User: The target is a DUF4115 domain-containing protein from Chromobacteriaceae.

Target sequence: MADAASGHIQLNAQQAAWISVIDATGKKLQYGTLEAGSSKELTGTPPFQLKIGNAAQVQLSFNGQPVALTDKIRGTTAKIELK

Starting antibody Fv, with heavy (HC) and light (LC) chains each numbered sequentially: VH: EVQLQQSGPELVQPGASVKISCKTSGYSFTQFDMHWVKQSHGKSLEWIGGINTVDGKASYKQSFKDKATLTVDKSSSTAYMELNSLTSEDSAVYYCATDTYPYWGQGTLVTVSA VL: DILLTQSPAILSVSPGERVSFSCRASQSVSNGLHWFQQRINGSPRLLIEYAKALQSGIPSRFSGSGSGTDFTLTINSVESEDIADYYCQQDYDDPVTFGSGTKLEIK

Here is the predicted structure of the unmutated complex.
Amino acid sequence: MADAASGHIQLNAQQAAWISVIDATGKKLQYGTLEAGSSKELTGTPPFQLKIGNAAQVQLSFNGQPVALTDKIRGTTAKIELK
Amino acid sequence: EVQLQQSGPELVQPGASVKISCKTSGYSFTQFDMHWVKQSHGKSLEWIGGINTVDGKASYKQSFKDKATLTVDKSSSTAYMELNSLTSEDSAVYYCATDTYPYWGQGTLVTVSA
Amino acid sequence: DILLTQSPAILSVSPGERVSFSCRASQSVSNGLHWFQQRINGSPRLLIEYAKALQSGIPSRFSGSGSGTDFTLTINSVESEDIADYYCQQDYDDPVTFGSGTKLEIK
Repeated sequence: MADAASGHIQLNAQQAAWISVIDATGKKLQYGTLEAGSSKELTGTPPFQLKIGNAAQVQLSFNGQPVALTDKIRGTTAKIELK
Repeated sequence: EVQLQQSGPELVQPGASVKISCKTSGYSFTQFDMHWVKQSHGKSLEWIGGINTVDGKASYKQSFKDKATLTVDKSSSTAYMELNSLTSEDSAVYYCATDTYPYWGQGTLVTVSA
Repeated sequence: DILLTQSPAILSVSPGERVSFSCRASQSVSNGLHWFQQRINGSPRLLIEYAKALQSGIPSRFSGSGSGTDFTLTINSVESEDIADYYCQQDYDDPVTFGSGTKLEIK
């Protein structure tokens, strides 16, 4: 069980998407392409800075709760802070 | 490995147009929007605009709206920037770079001489 | 547009010295400030994202700090290979903007 200093991120890519996830310590938990049909779980220290390419094809959850990306997409990329 | 390979240098006359290519490899082209950046000799970097690689919709810095036209060809994984009505003030190195900027092309020198 | 003001325009230091580069934003960019190195005849190279996250392959002598409007890039012990121009960049708000740059010279 994650303690109060941890955050849990779930990513599901319907199509290939380049994704950057950087936690509060500056650690790059994800930095590269998530292949089509794949998923990834990440744990780190909030707040998180996410850059999600091909964002319409990516589903994001934070601490078990879905996070809407549609309002954060500019062009093909979404940028979002999770805290 | 990701590569952005730009077309070679251009020496052109005032009033001409030039079209710079940026061929990508090592990633799926539609993962990133493509941005273009101008660097005049001895000056800072200036964002020109960016293009959505999925639908081809471009946005421009206001000062470049009448100067630059951005396009993409998804079948060849290539982005293009056309500069029209060239003057000596357009002489610069031009870069393509993926949105979020981890990857840059090598630059294309454009020289406009009278 | 968010203006990024870098100072000084030129830093001239001896090898082994600690050097700091300043970038001030005209309005808050939160931590959406990034640092680039450009060696002579080279393309910009991303050094640091989000004020302090060091890119892979960048020597640990580079570090970044700050948030909001005031940001600093630091080289703890300058080496001759660090001769370059250094730019800050924000992508927090449109349009993307770059600072005017600071040239690092080694004596």

Reply: Every structure and binding effect described here comes from computation, not experiment.

User: HC N52 lies against target G75, and LC Y50 against target I22, Q49 and K51. What do HC N52→W and LC Y50→F do?

Reply: Computed binding goes down. The tryptophan adds target T76 and the phenylalanine keeps the same neighbours, so contacts don't explain the decline.

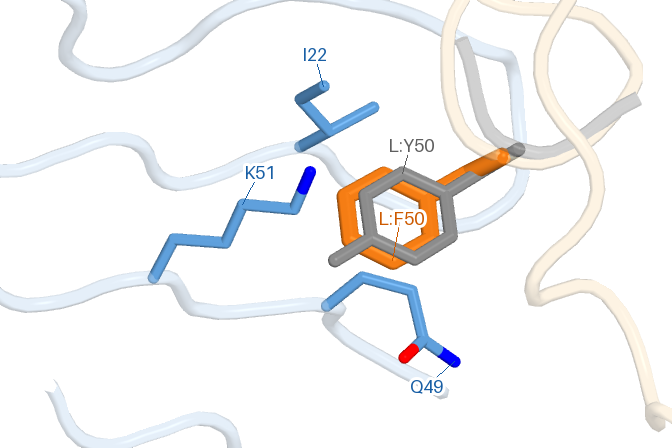
LC Y50→F beside target I22, Q49 and K51, with the old side chain gray, the new orange and target residues blue. The close-ups each come from a single predicted structure, whose polar contacts are dashed; a bond that most other predictions lack is treated as absent in the text.

User: What if LC Y50→F accompanies HC D33→P? That aspartate touches target G75 and hydrogen-bonds to T76.

Reply: This is predicted to impair binding. The pose shifts, proline meets target W18 instead, and the phenylalanine loses K51. Losing the aspartate's hydrogen bonds may contribute.

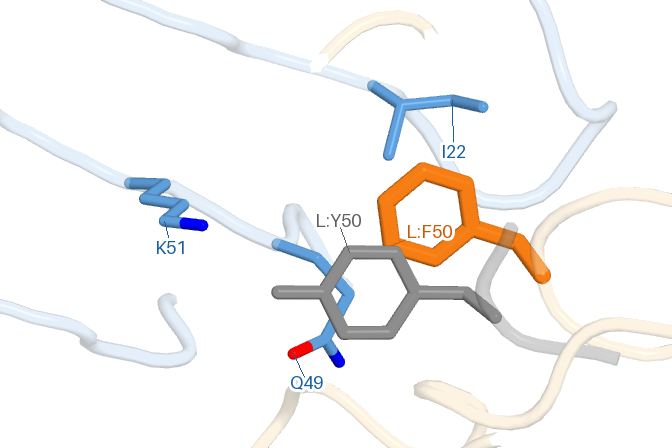
LC Y50→F with target I22, Q49 and K51.

User: LC Y92 grazes target R74, which forms a salt bridge with LC D94. How about LC Y92→F and D94→L?

Reply: Computed binding drops. Both remain near R74, but leucine cannot pair with its charge, the likely cost.

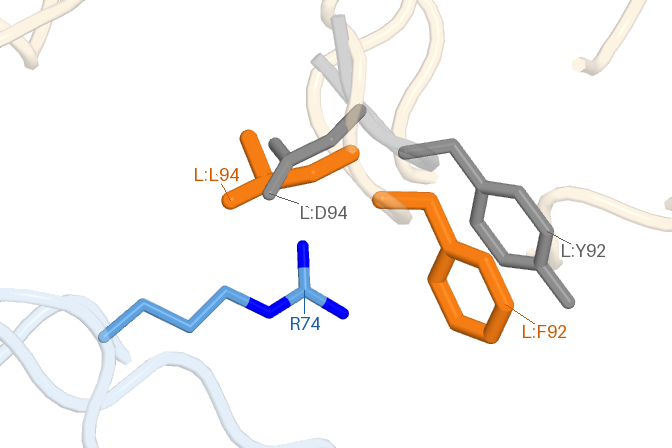
LC D94→L and Y92→F with target R74.

User: And LC Y50→R with K52→E? The tyrosine covers target I22, Q49 and K51; the lysine brushes A24.

Reply: Computed binding falls sharply, and no reliable pose emerges. Arginine may be repelled by target K51, though neither substitution is isolated.

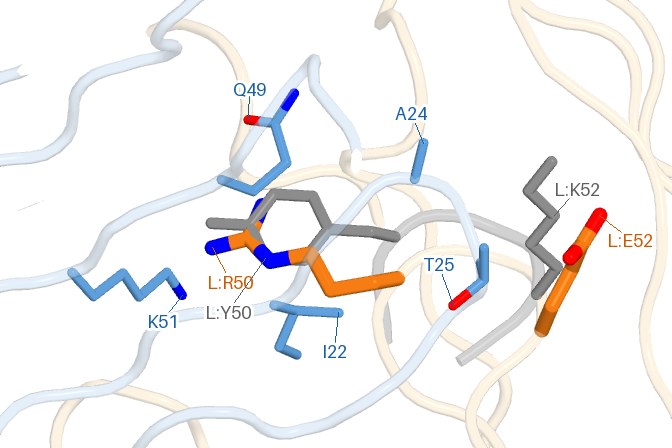
LC Y50→R and K52→E with target I22, A24, T25, Q49 and K51.

User: What about LC Y50→Q, replacing that same ring, plus LC A53→N, where alanine sits against target I22 and G26?

Reply: The pair is predicted to impair binding. Glutamine retains only target Q49, and asparagine hardly reaches I22 or G26. The patch around I22 seems to prefer nonpolar surfaces.

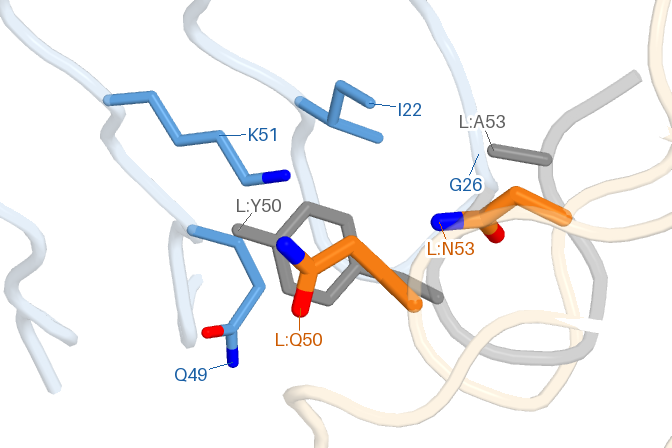
LC Y50→Q and A53→N with target I22, G26, Q49 and K51.

User: Suppose LC A53→G removes the methyl beside target I22, while LC Y92→W enlarges the ring skimming R74?

Reply: Computed binding goes down. Glycine loses I22, and tryptophan still only skims R74, so the extra bulk apparently offers no compensation.

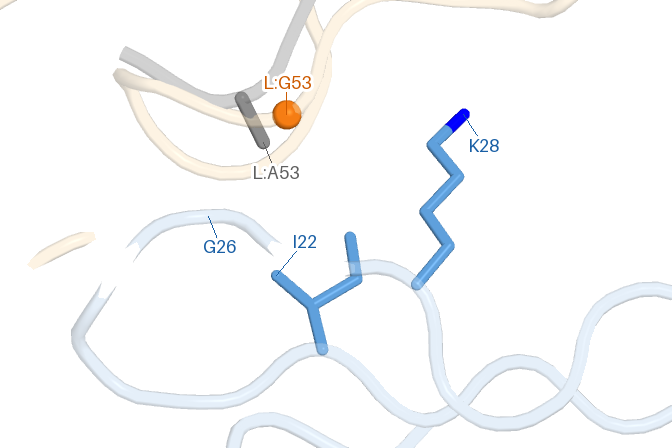
LC A53→G with target I22, G26 and K28.

User: HC Q31 touches target A16, A17 and W18 and hydrogen-bonds to T33; HC D99 hydrogen-bonds to target T77. What of HC Q31→A and D99→F?

Reply: Computed binding goes up, making this variant the parent. Alanine touches target A17 and forms a backbone-to-backbone hydrogen bond with W18. Phenylalanine rests on T77, which now hydrogen-bonds to HC D33. These gains may outweigh the lost bonds, including LC D91's salt bridge to target K79.

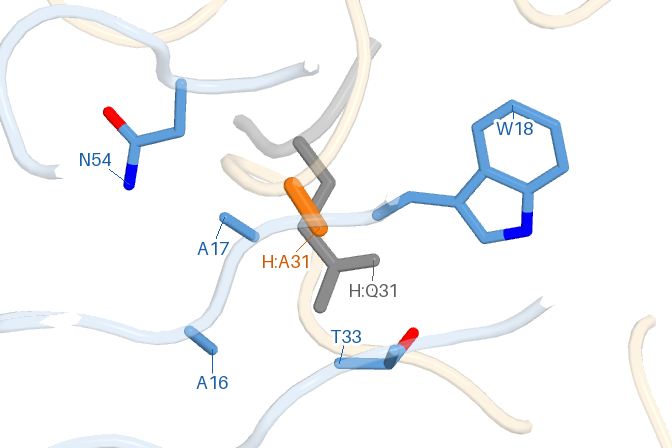
HC Q31→A with target A16, A17, W18, T33 and N54.

User: Here HC N52 hydrogen-bonds to target G75's backbone, while LC D91 pairs with target K51 and bonds to K79 through its backbone. What follows from HC N52→Y and LC D91→S?

Reply: They are predicted to impair binding severely, leaving the pose uncertain. Tyrosine may crowd the loop, and serine lacks the charge that suits the lysines.

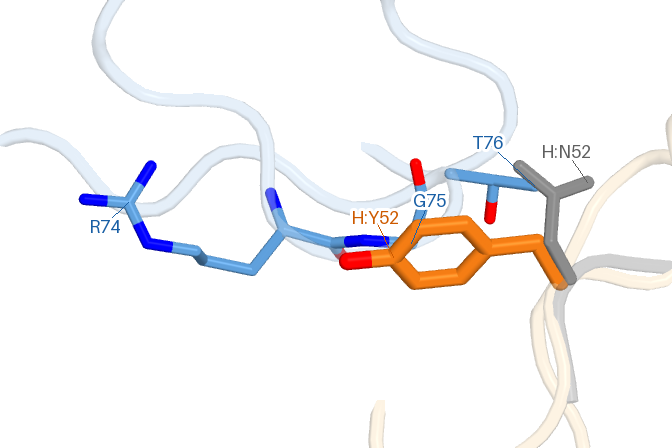
HC N52→Y overlaid on the parent's pose, with target R74, G75 and T76.

User: And LC D91→L, at that lysine pair, with LC L54→M, whose backbone hydrogen-bonds to target K28?

Reply: Computed binding plunges, without a dependable pose. Methionine could keep a backbone bond, so suspicion falls on the lost charge.

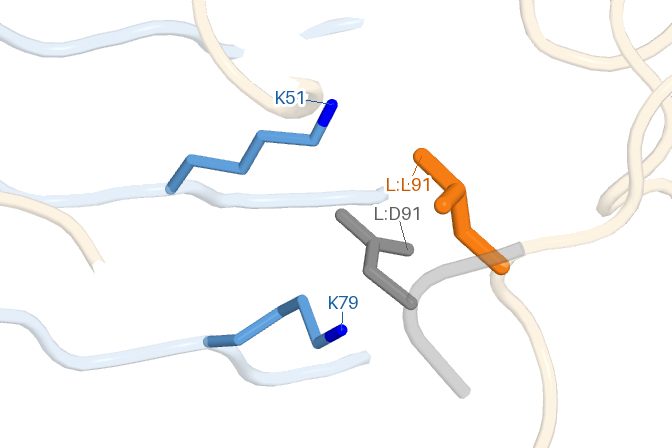
LC D91→L with target K51 and K79.

User: HC S28 brushes target A16, while HC D33 and N52 hydrogen-bond along target G75–T77. What about HC S28→G, D33→N and N52→R?

Reply: Computed binding goes far down, and the complex cannot be placed reliably. Asparagine may disturb the aspartate's hydrogen bonds, and arginine brings positive charge near target R74.

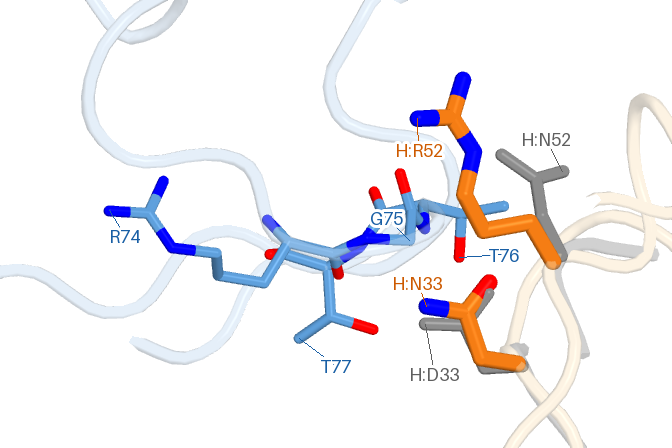
HC D33→N and N52→R overlaid on the parent's pose, with target R74, G75, T76 and T77.

User: Next come HC D33→E at that loop, HC T100→D against target K51, and LC A53→R against target I22 and G26.

Reply: Together they are predicted to impair binding greatly, with no trustworthy pose. Glutamate may be too long for the loop, or arginine too bulky beside I22.

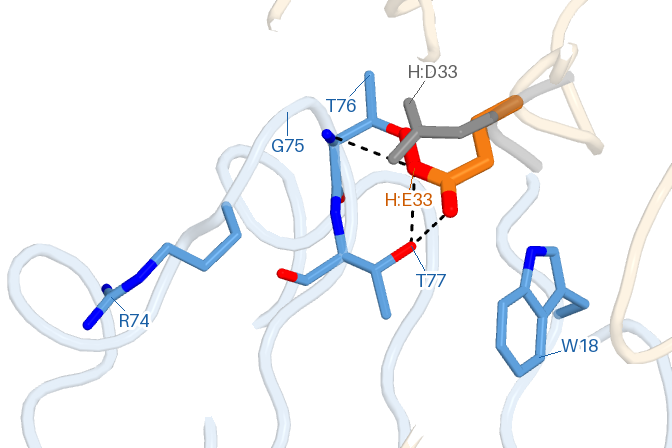
HC D33→E with target W18, R74, G75, T76 and T77.

User: LC Q55 hydrogen-bonds to target K28 and Y31, as HC D33 does to T76 and T77. How do HC D33→L and LC Q55→F fare?

Reply: Computed binding drops steeply, and the pose is unresolved. Neither new side chain can hydrogen-bond, which plausibly weakens both sites.

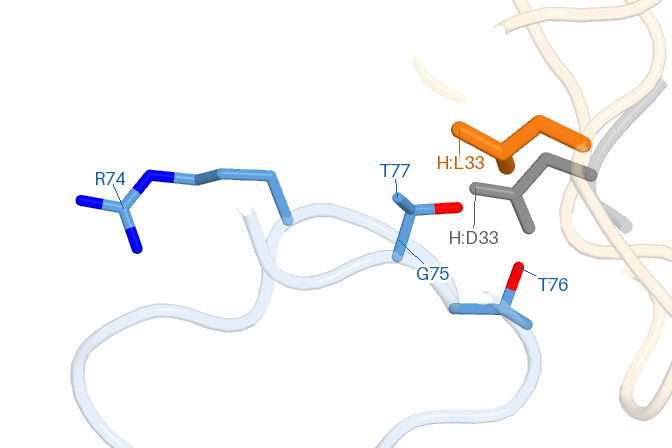
HC D33→L with target R74, G75, T76 and T77.

User: HC F32 leans on target W18, and HC T100 on target K51. What do HC F32→V and T100→E do?

Reply: They are predicted to improve binding, and become part of the parent. Valine keeps W18, while glutamate spans W18, K51 and T77, its charge probably suiting the lysine. HC A31 gains a backbone bond with target N54, though some packing elsewhere is lost.

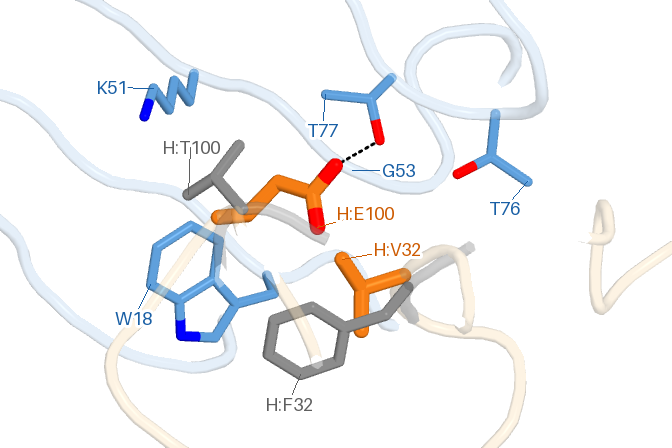
HC T100→E and F32→V with target W18, K51, G53, T76 and T77.

User: Neither LC G32 nor A51 contacts the target consistently. What about LC G32→D and A51→T?

Reply: Computed binding goes down, although aspartate gains a salt bridge to target K79 and threonine stays clear. The contacts leave this unexplained.

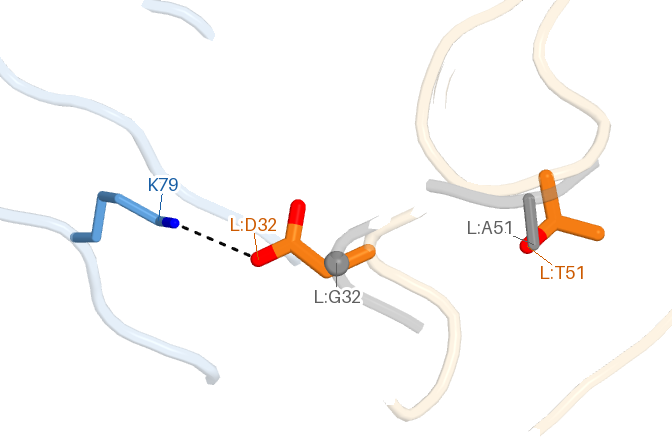
LC G32→D and A51→T with target K79.

User: HC S28 grazes target A16; HC A31 touches A16 and A17, with backbone bonds to target W18 and N54. And HC S28→T with A31→M?

Reply: A large fall in computed binding follows. Threonine makes no lasting contact, methionine reaches target T33 but loses the W18 bond, and HC E100 leaves K51. Those losses may contribute.

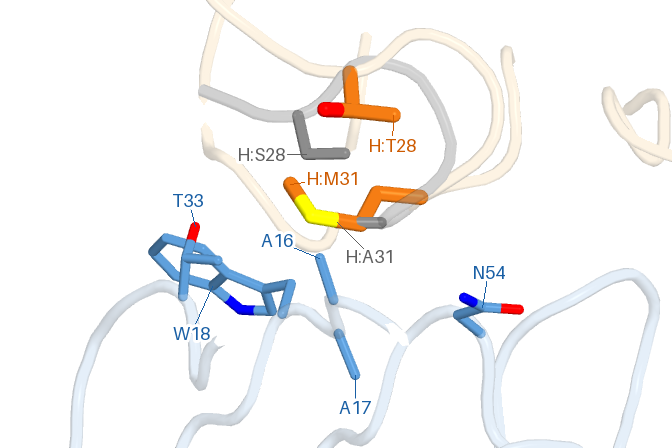
HC A31→M and S28→T with target A16, A17, W18, T33 and N54.

User: What if HC A31→M comes with HC V54→I and P102→L? The valine skims target N54 and T76, and the proline Y31.

Reply: Computed binding goes up, giving a new parent. Methionine covers target A16, A17 and W18, isoleucine settles on T76, and leucine on Y31. Fuller nonpolar packing probably helps. Methionine lacks the W18 bond here too, so that loss alone cannot explain the previous variant.

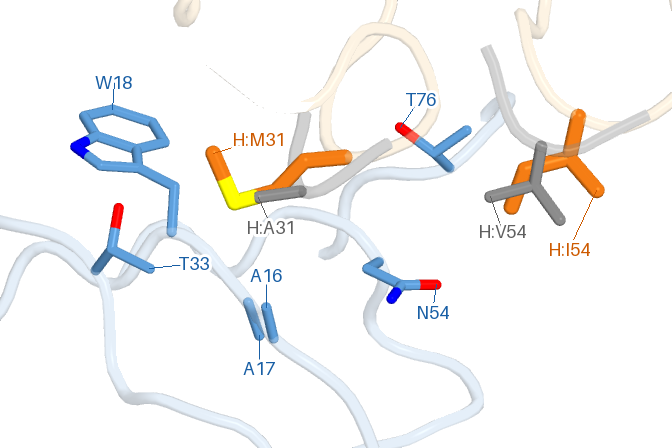
HC A31→M and V54→I with target A16, A17, W18, T33, N54 and T76.

User: HC D33 bonds to target T76 and T77, HC L102 touches Y31, and LC D91 pairs with K51 and K79. What about HC D33→A, HC L102→Y and LC D91→Q?

Reply: This variant is predicted to impair binding heavily. Alanine keeps only a backbone bond to target T76, tyrosine stays on Y31, and glutamine merely hydrogen-bonds to K79. Other acidic residues pair with the lysines but apparently cannot replace the aspartates.

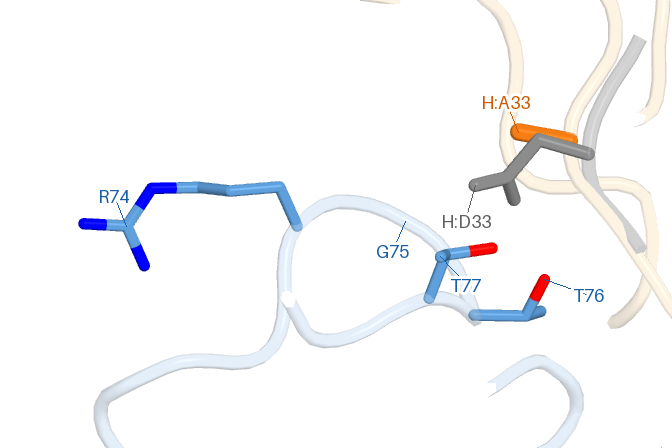
HC D33→A with target R74, G75, T76 and T77.

User: Which design is best overall?

Reply: The one carrying HC Q31→M, F32→V, V54→I, D99→F, T100→E and P102→L, with LC unchanged. Its computed binding is far above the start's, and its interface is confidently modelled.

Final sequence: VH: EVQLQQSGPELVQPGASVKISCKTSGYSFTMVDMHWVKQSHGKSLEWIGGINTIDGKASYKQSFKDKATLTVDKSSSTAYMELNSLTSEDSAVYYCATFEYLYWGQGTLVTVSA VL: DILLTQSPAILSVSPGERVSFSCRASQSVSNGLHWFQQRINGSPRLLIEYAKALQSGIPSRFSGSGSGTDFTLTINSVESEDIADYYCQQDYDDPVTFGSGTKLEIK

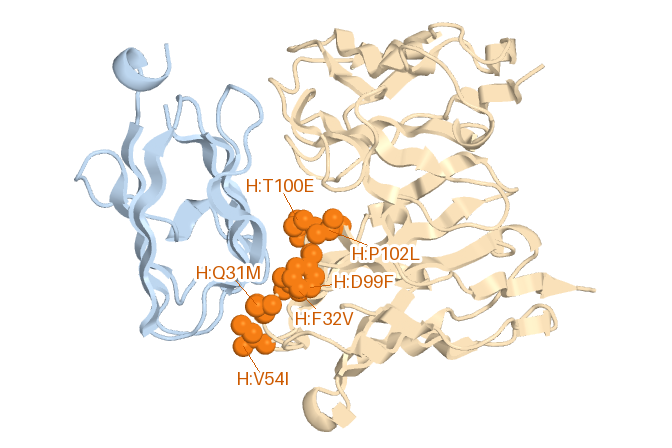
The final complex, with the target pale blue, the binder pale orange and side chains differing from the start as orange spheres.

User: What does this target want from a binder?

Reply: The predictions favor short polar side chains, HC D33 and N52, along target G75–T77, and acidic ones at its basic residues: LC D91 for K51 and K79, HC E100 beside K51, and LC D94 for R74.

They favor nonpolar packing from HC M31, V32 and F99 around target W18, HC I54 on T76, and HC L102 on Y31. Target I22 suits aromatic LC Y50 and small LC A53, while LC Q55 hydrogen-bonds to target K28 and Y31.

Substitutions always come in groups, so individual roles are inferred. Still, the predictions argue against replacing HC D33 or LC D91, enlarging HC N52, putting arginine at LC 50 or 53, or assuming an extra salt bridge will help.